The target is the DUF5619 domain-containing protein from Desulfosarcina, and the binder is a minibinder of 81 residues.

Target sequence: MAKAPLKYQLINPLKIKSEQSDLDFTAARSMAEEKVKSLCPDPKLVSWYDATTGESHPKAECAGSGKPGWLNYAESCRCDTTVDINDEQYVFIYLTQP

Starting binder sequence, the first parent: QSLRVRRYKELILKYLKQNDKILTIEAAKKLHGLELEEIFRDFSIDQIKQVGRLAGMPFPPGEKYEPEELAHNVIIRVNQQ

The two are predicted to dock like this:
Amino acid sequence: MAKAPLKYQLINPLKIKSEQSDLDFTAARSMAEEKVKSLCPDPKLVSWYDATTGESHPKAECAGSGKPGWLNYAESCRCDTTVDINDEQYVFIYLTQP
Amino acid sequence: QSLRVRRYKELILKYLKQNDKILTIEAAKKLHGLELEEIFRDFSIDQIKQVGRLAGMPFPPGEKYEPEELAHNVIIRVNQQ
């Protein structure tokens, strides 16, 4: 029996857990970039979601299945890597292939 | 803007003038969304809407669209074709 996903079916997710109680967006973005740069020399950040504020980028139409615009757009751009910090507290989606 | 991206921009504009759904969508799908977003910054709102119409998007009369949000939504629809 398949288990339900936490919130989203993310693109090739790399999960990070941080014990920092006040992790903000700037720090989270720096963590994500460090992780993805360890795997790829020139990652392009395409979309992101910040659950602590409800902000995301880009603002785009969601899919009928409840897929948010930032994920829908990243899939449309053929992104290949996601950094998922603290179980979707911060999500950063990258295109790493030229 | 890379030479490759500029060449596809020219092709898309050519096929838009012909109102050719197949060739326009095929040319647009050769680009990643970031590249297509870059091209759309050089397009008028009407040109972006024409690409969207060819990808099956309705544009009711009288609605206003922010260019950046329009571009993102058209890119989504193009890649769904």
């Amino acid at each position: 029996m398949a288990k339900a996903p936490l919130k989203y079916q993310l693109i090739n997710p790399l999960k990070i857990k941080s014990e920092q109680s006040d992790l903000d967006f700037t720090a989270a973005r720096s963590m994500a970039e460090e992780k993805v740069k360890s795997l790829c020399p020139d990652p392009k950040l395409v979309s992101w979601y910040d659950a602590t504020t409800g902000e995301s980028h880009p603002k785009a139409e969601c899919a009928g299945s409840g897929k948010p615009g930032w994920l829908n757009y990243a899939e449309s751009c053929r992104c290949d890597t996601t950094v998922d910090i603290n179980d979707e507290q911060y999500v950063f989606i990258y295109l790493t292939q030229p | 803007q890379s030479l490759r991206v500029r060449r596809y921009k020219e092709l898309i504009l050519k096929y838009l003038k012909q109102n050719d759904k197949i060739l326009t969508i095929e040319a647009a799908k050769k680009l990643h969304g970031l590249e297509l977003e870059e091209i759309f910054r050089d397009f008028s709102i009407d040109q972006i809407k024409q690409v969207g119409r060819l990808a099956g998007m309705p544009f009711p009369p009288g609605e206003k669209y922010e260019p950046e949000e329009l571009a993102h939504n058209v890119i989504i629809r193009v890649n769904q074709q």

All structures and binding outcomes described here are computed, and none has been measured.

**Variant 1: E37V**

The mutation replaces a glutamate on the binder's helix 3. In the parent sequence, E37 hydrogen-bonds to the target's Y73, an aromatic residue on a helix at the centre of the site. Valine is shorter, uncharged and nonpolar.

E37V is predicted to bind worse, so E37 stays. The model finds no reliable placement for the variant against the target, and no contact can be assigned to V37. A likely reason is that valine has no polar group with which to replace the hydrogen bond to Y73.

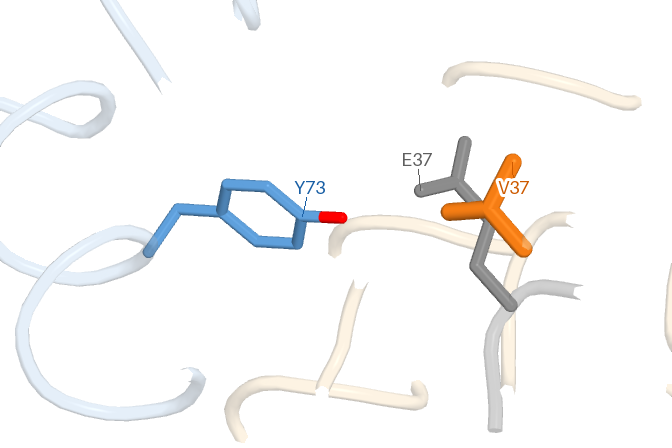
Close-up of E37V, with the old side chain in gray, the new one in orange and the target's Y73 in blue. Each close-up shows one of several predicted models, with close polar atoms joined by dashes; a bond that most other predictions lack is treated as absent in the text.

**Variant 2: Q80S**

Q80 lies near the end of helix 5, the binder's last helix. Its side chain makes only slight contact with the target's N72, a polar helical residue next to Y73. Serine keeps a polar group but is much shorter.

By the score, the variant is inferior to the parent sequence, which remains unchanged. The predicted complex is too uncertain to show what S80 does. Serine's small size may leave it unable to reach N72, though the original contact is so slight that its loss may not be the whole explanation.

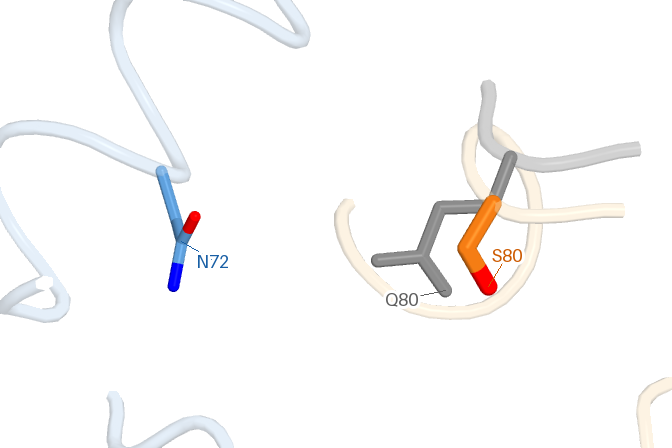
Close-up of Q80S beside the target's N72.

**Variant 3: L34K**

L34 sits near the start of helix 3, where its nonpolar side chain rests against V46, a strand residue of the target. The mutation puts a long, positively charged lysine in its place.

The change is predicted to impair binding, and leucine is kept. No dependable pose emerges for K34. The likely problem is one of polarity: a charged side chain is a poor match for nonpolar V46.

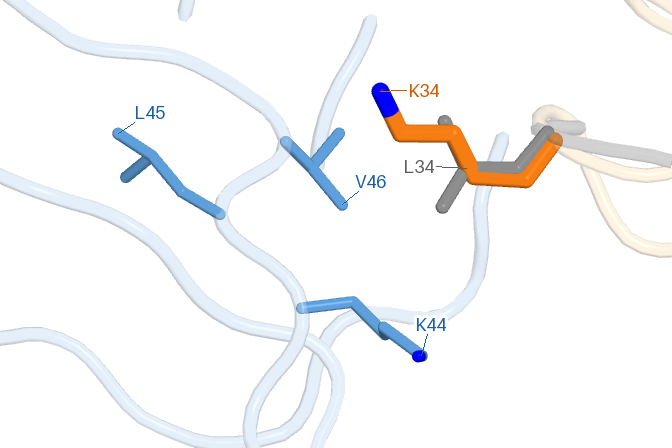
Close-up of L34K, laid onto the earlier design's pose, with the target's K44, L45 and V46.

**Variant 4: G33H**

G33 is the neighbour of L34 at the beginning of helix 3. Having no side chain, it only grazes the target's Y73 and C77. Histidine adds a sizeable aromatic ring at this point.

G33H is predicted to be damaging, and the parent sequence still stands. The variant's position on the target cannot be modelled with confidence, so H33 has no contacts to report. Its added bulk may be hard to fit where glycine already lies close to the target.

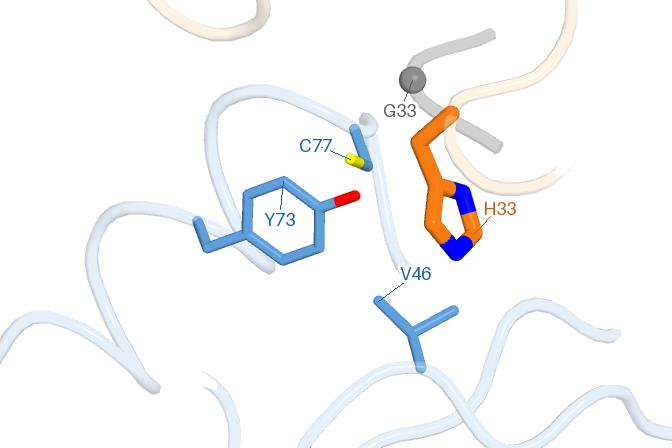
Close-up of G33H with the target's V46, Y73 and C77.

**Variant 5: E69Y**

E69 is at the start of helix 5, near a target loop that includes K59. In the parent sequence it makes only marginal contact with that lysine, although the two charges are opposite. Tyrosine exchanges the acid for a large, uncharged aromatic side chain.

The score ranks this variant below the parent sequence, and E69 is retained. The model does not settle on a trustworthy arrangement for Y69. Losing a negative charge close to K59 may contribute, but the original contact is weak and the evidence for this is thin.

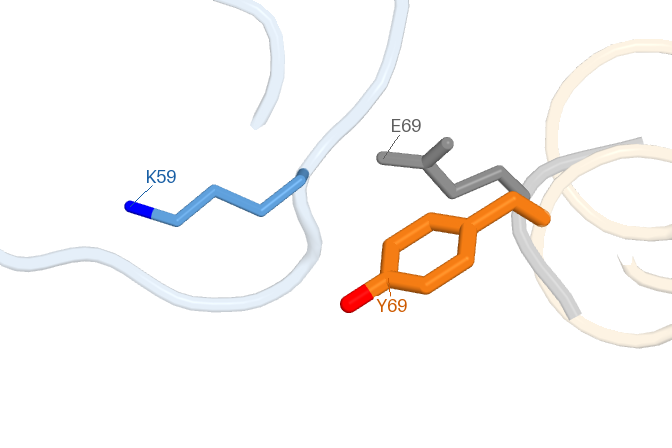
Close-up of E69Y, laid onto the earlier design's pose, with the target's K59.

**Variant 6: L34P**

This mutation returns to position 34, where leucine rests against the target's V46. Proline is also nonpolar, but it is more compact and more rigid.

L34P is predicted to bind far better, and it becomes part of the new parent sequence. P34 still lies against V46. Elsewhere, E37 now makes close contact with Y73 in addition to its hydrogen bond, while I76 on helix 5 gains contact with the target's S76 and loses it with N72. Proline's nonpolar character probably explains why the V46 contact survives; these modest shifts do not fully account for so large a gain.

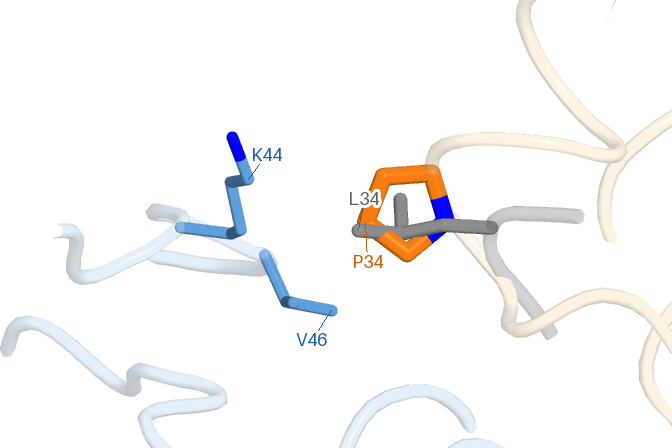
Close-up of L34P with the target's K44 and V46.

**Variant 7: I75V**

I75 is on helix 5, with its nonpolar side chain against the target's Y73. Valine has the same character but is slightly smaller. The parent sequence now carries P34.

The mutation is predicted to impair binding severely, so isoleucine stays. V75 does keep its contact with Y73, but E37, over on helix 3, no longer lies against that same tyrosine. The smaller side chain may fill the space around Y73 less well, weakening more than its own contact.

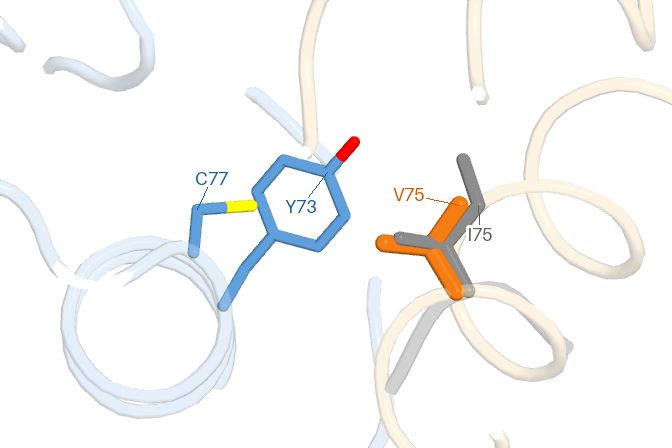
Close-up of I75V with the target's Y73 and C77.

**Variant 8: E37P**

E37 now both hydrogen-bonds to the target's Y73 and lies against it. Proline removes the acidic group and substitutes a compact, nonpolar ring.

By the score, this variant is far inferior to the parent sequence, which is left as it was. P37 has no dependable modelled contact with the target. As with valine at this position, the side chain offers nothing polar to bond with Y73, which is the simplest explanation for the result.

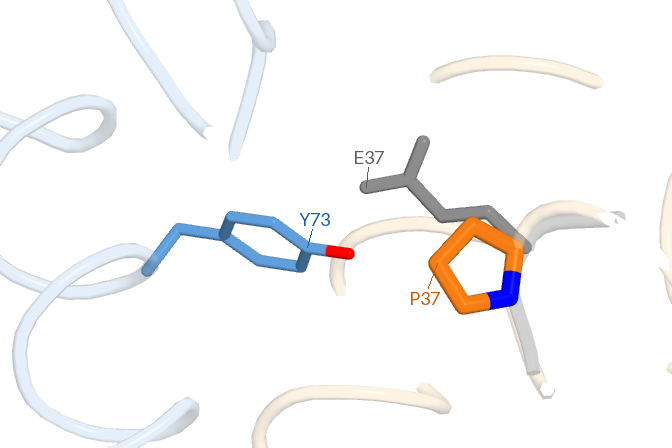
Close-up of E37P, laid onto the earlier design's pose, with the target's Y73.

**Variant 9: E37D**

Aspartate is the most conservative replacement tried at this position. It keeps glutamate's negative charge but is shorter by one carbon. The contacts at stake are the same: the hydrogen bond to the target's Y73 and the packing against it.

E37D is predicted to bind much worse, and glutamate remains. Once again the model gives no clear placement for the new side chain. Since the charge is preserved, the likely difference is reach: aspartate may be too short to engage Y73 as glutamate does.

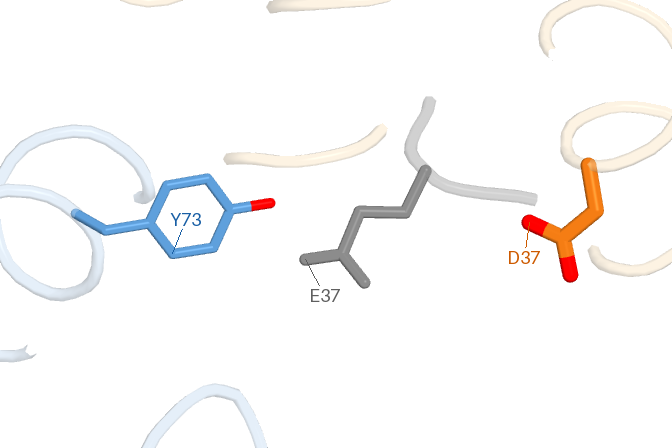
Close-up of E37D, laid onto the earlier design's pose, with the target's Y73.

**Variant 10: N73I**

N73 is on helix 5, facing the target loop that holds A60 and E61. Its side chain hydrogen-bonds to the backbone of E61 and also lies against that residue. Isoleucine is of broadly similar size but entirely nonpolar.

The mutation is predicted to be highly damaging and is not carried forward. I73 cannot be placed with any certainty. The probable reason is that isoleucine's side chain cannot form the hydrogen bond that asparagine makes to the loop.

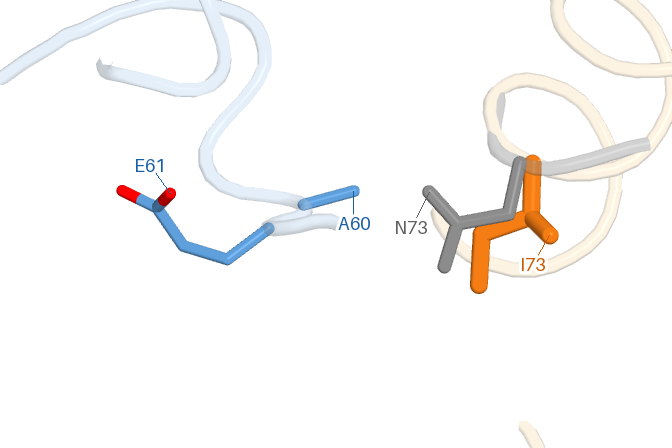
Close-up of N73I with the target's A60 and E61.

**Variant 11: E69K**

E69 now has a fuller contact with the target's K59 than it had in the starting design. Lysine reverses the charge at this position, setting a positive side chain near another positive one.

E69K is predicted to be tolerated: it scores about the same as the parent sequence, which is kept. K69 retains only a faint contact with K59. Like charges repel, which may be why the contact thins, yet the nearly level result suggests that this contact adds little to the predicted binding.

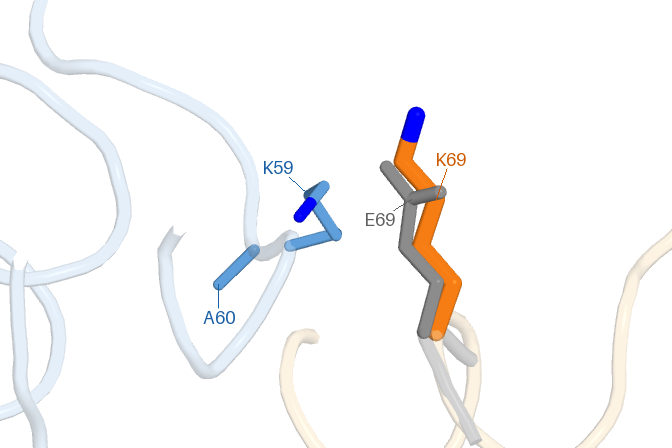
Close-up of E69K with the target's K59 and A60.

**Variant 12: N73A**

Here N73 is cut back to alanine, a small nonpolar residue. As before, the asparagine side chain hydrogen-bonds to the backbone of the target's E61 and rests against the same residue.

Predicted binding is much worse, and N73 stays in the parent sequence. The modelled complex is too unsure to give A73 any contacts. Alanine and isoleucine differ in size but share the lack of a polar side chain, so the missing hydrogen bond is a reason that fits both variants.

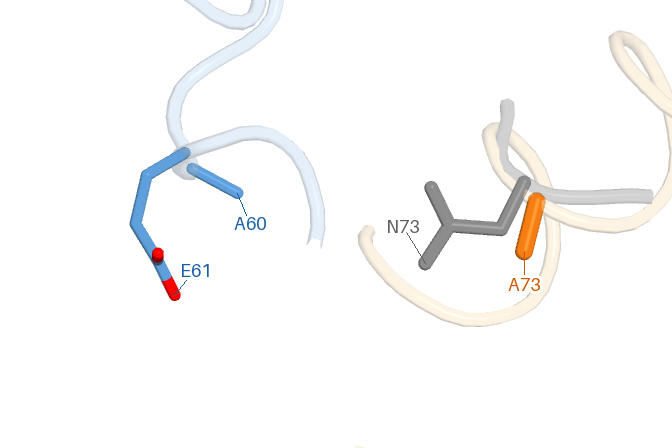
Close-up of N73A with the target's A60 and E61.

**Variant 13: Q80K**

In the current parent sequence, Q80 has no lasting contact with the target, although N72 is nearby. Lysine is longer than glutamine and carries a positive charge.

The mutation is predicted to be advantageous, and K80 joins P34 in the new parent sequence. K80 forms a hydrogen bond to the target's N72. Lysine's extra length probably helps it reach this polar residue, which glutamine does not steadily engage.

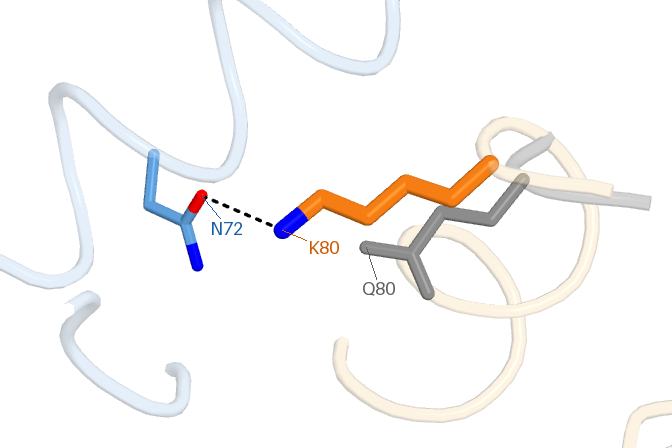
Close-up of Q80K with the target's N72.

**Variant 14: I75V**

The exchange of isoleucine for valine is tested again, now with both P34 and K80 present. I75 still rests against the target's Y73.

The variant is predicted to bind far worse than the parent sequence, so I75 is kept. This time the model gives no convincing position for V75. The small loss of nonpolar bulk beside Y73 remains the plainest explanation, and K80 does not compensate for it.

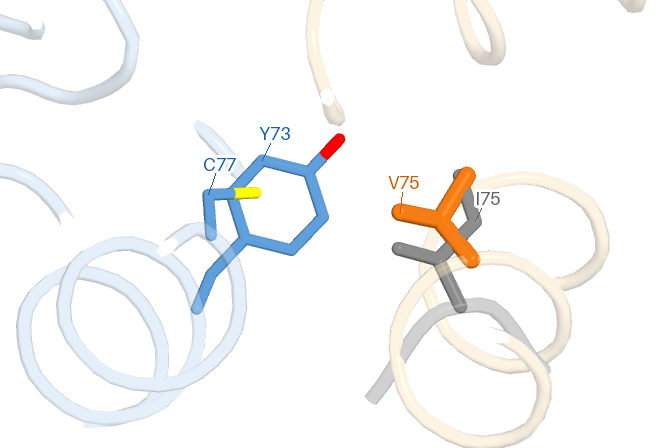
Close-up of I75V, in the parent carrying P34 and K80, with the target's Y73 and C77.

**Variant 15: K49I**

K49 belongs to helix 4 and has no steady contact with the target. The mutation replaces its charged side chain with a nonpolar one.

K49I is far inferior by the score, and lysine remains. I49 does not touch the target either, but two contacts from helix 5 disappear: the hydrogen bond from H72 to the backbone of K59, and the salt bridge between R77 and the target's E61. The effect therefore appears to be indirect, and the contacts do not show how it arises.

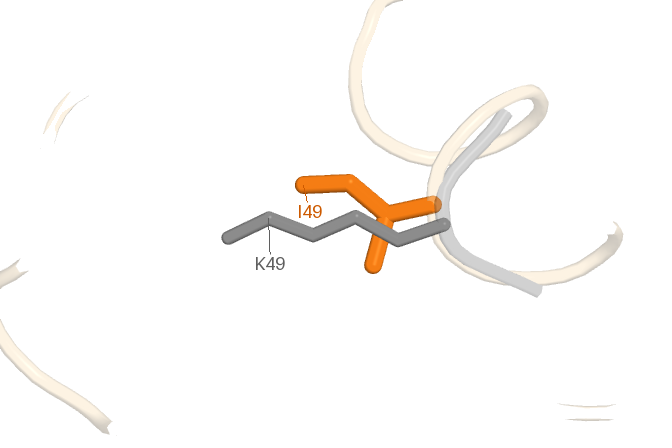
Close-up of K49I, where no target residue is close enough to be drawn.

**Variant 16: E10L**

E10 is on helix 1, also without steady contact with the target. Leucine replaces its negative charge with a nonpolar side chain.

The mutation is predicted to impair binding strongly, and the parent sequence keeps E10. No reliable complex is modelled for the variant. Because E10 does not steadily touch the target to begin with, the interface offers no explanation.

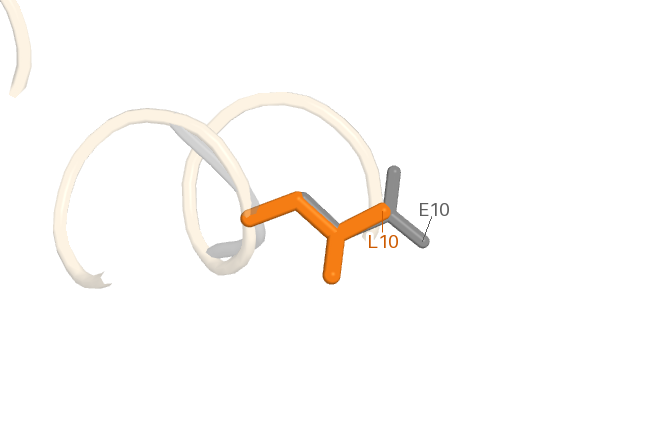
Close-up of E10L, laid onto the earlier design's pose, where no target residue is close enough to be drawn.

**The best sequence**

The overall best is the parent sequence carrying L34P/Q80K, predicted to bind far better than the starting design.

Final binder sequence: QSLRVRRYKELILKYLKQNDKILTIEAAKKLHGPELEEIFRDFSIDQIKQVGRLAGMPFPPGEKYEPEELAHNVIIRVNKQ

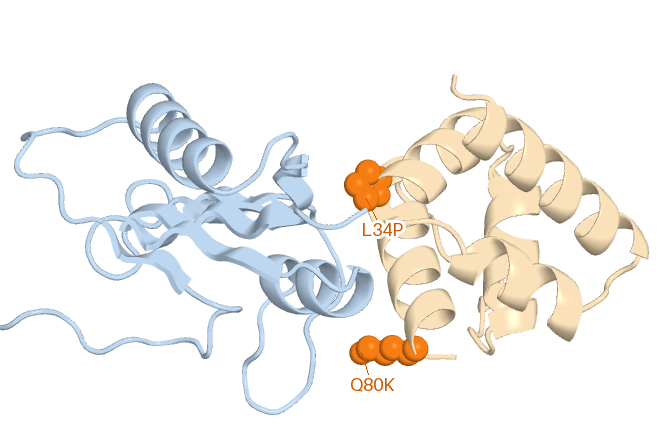
The whole final complex, with the target in pale blue, the binder in pale orange and the side chains that differ from the start, P34 and K80, as orange spheres.

**What this target wants from a binder**

The predictions favor a binder that surrounds the target's Y73 and also holds the loop around E61. At position 37, glutamate is the only residue tried that does well: valine and proline lose the acidic group, aspartate loses length, and all three score worse. At position 75, the predictions favor isoleucine's full nonpolar bulk against Y73, since valine is much worse in both parent sequences tested.

Position 73 calls for a polar side chain that can hydrogen-bond to the backbone of E61. Asparagine does this, while isoleucine and alanine are both much worse. Position 34, facing V46, favors a compact nonpolar residue: proline is far better than leucine, and charged lysine is worse. Position 80 favors a long side chain able to hydrogen-bond to N72. Lysine improves on glutamine there, while serine is worse in the starting design.

Position 69 is more permissive, accepting glutamate or lysine near K59, though tyrosine is worse in the starting design. At position 33, the one replacement tried, bulky histidine, is worse than glycine.

In the final model, H72 also touches P58, Y73 and the backbone of K59, I76 lies against Y73 and S76, R77 forms a salt bridge with E61, and N79 hydrogen-bonds to the backbone of S76. None of these four was mutated, so their individual importance is untested. The predictions also advise against swapping charged residues for nonpolar ones away from the interface without care: K49I and E10L both score much worse, for reasons the contacts leave open.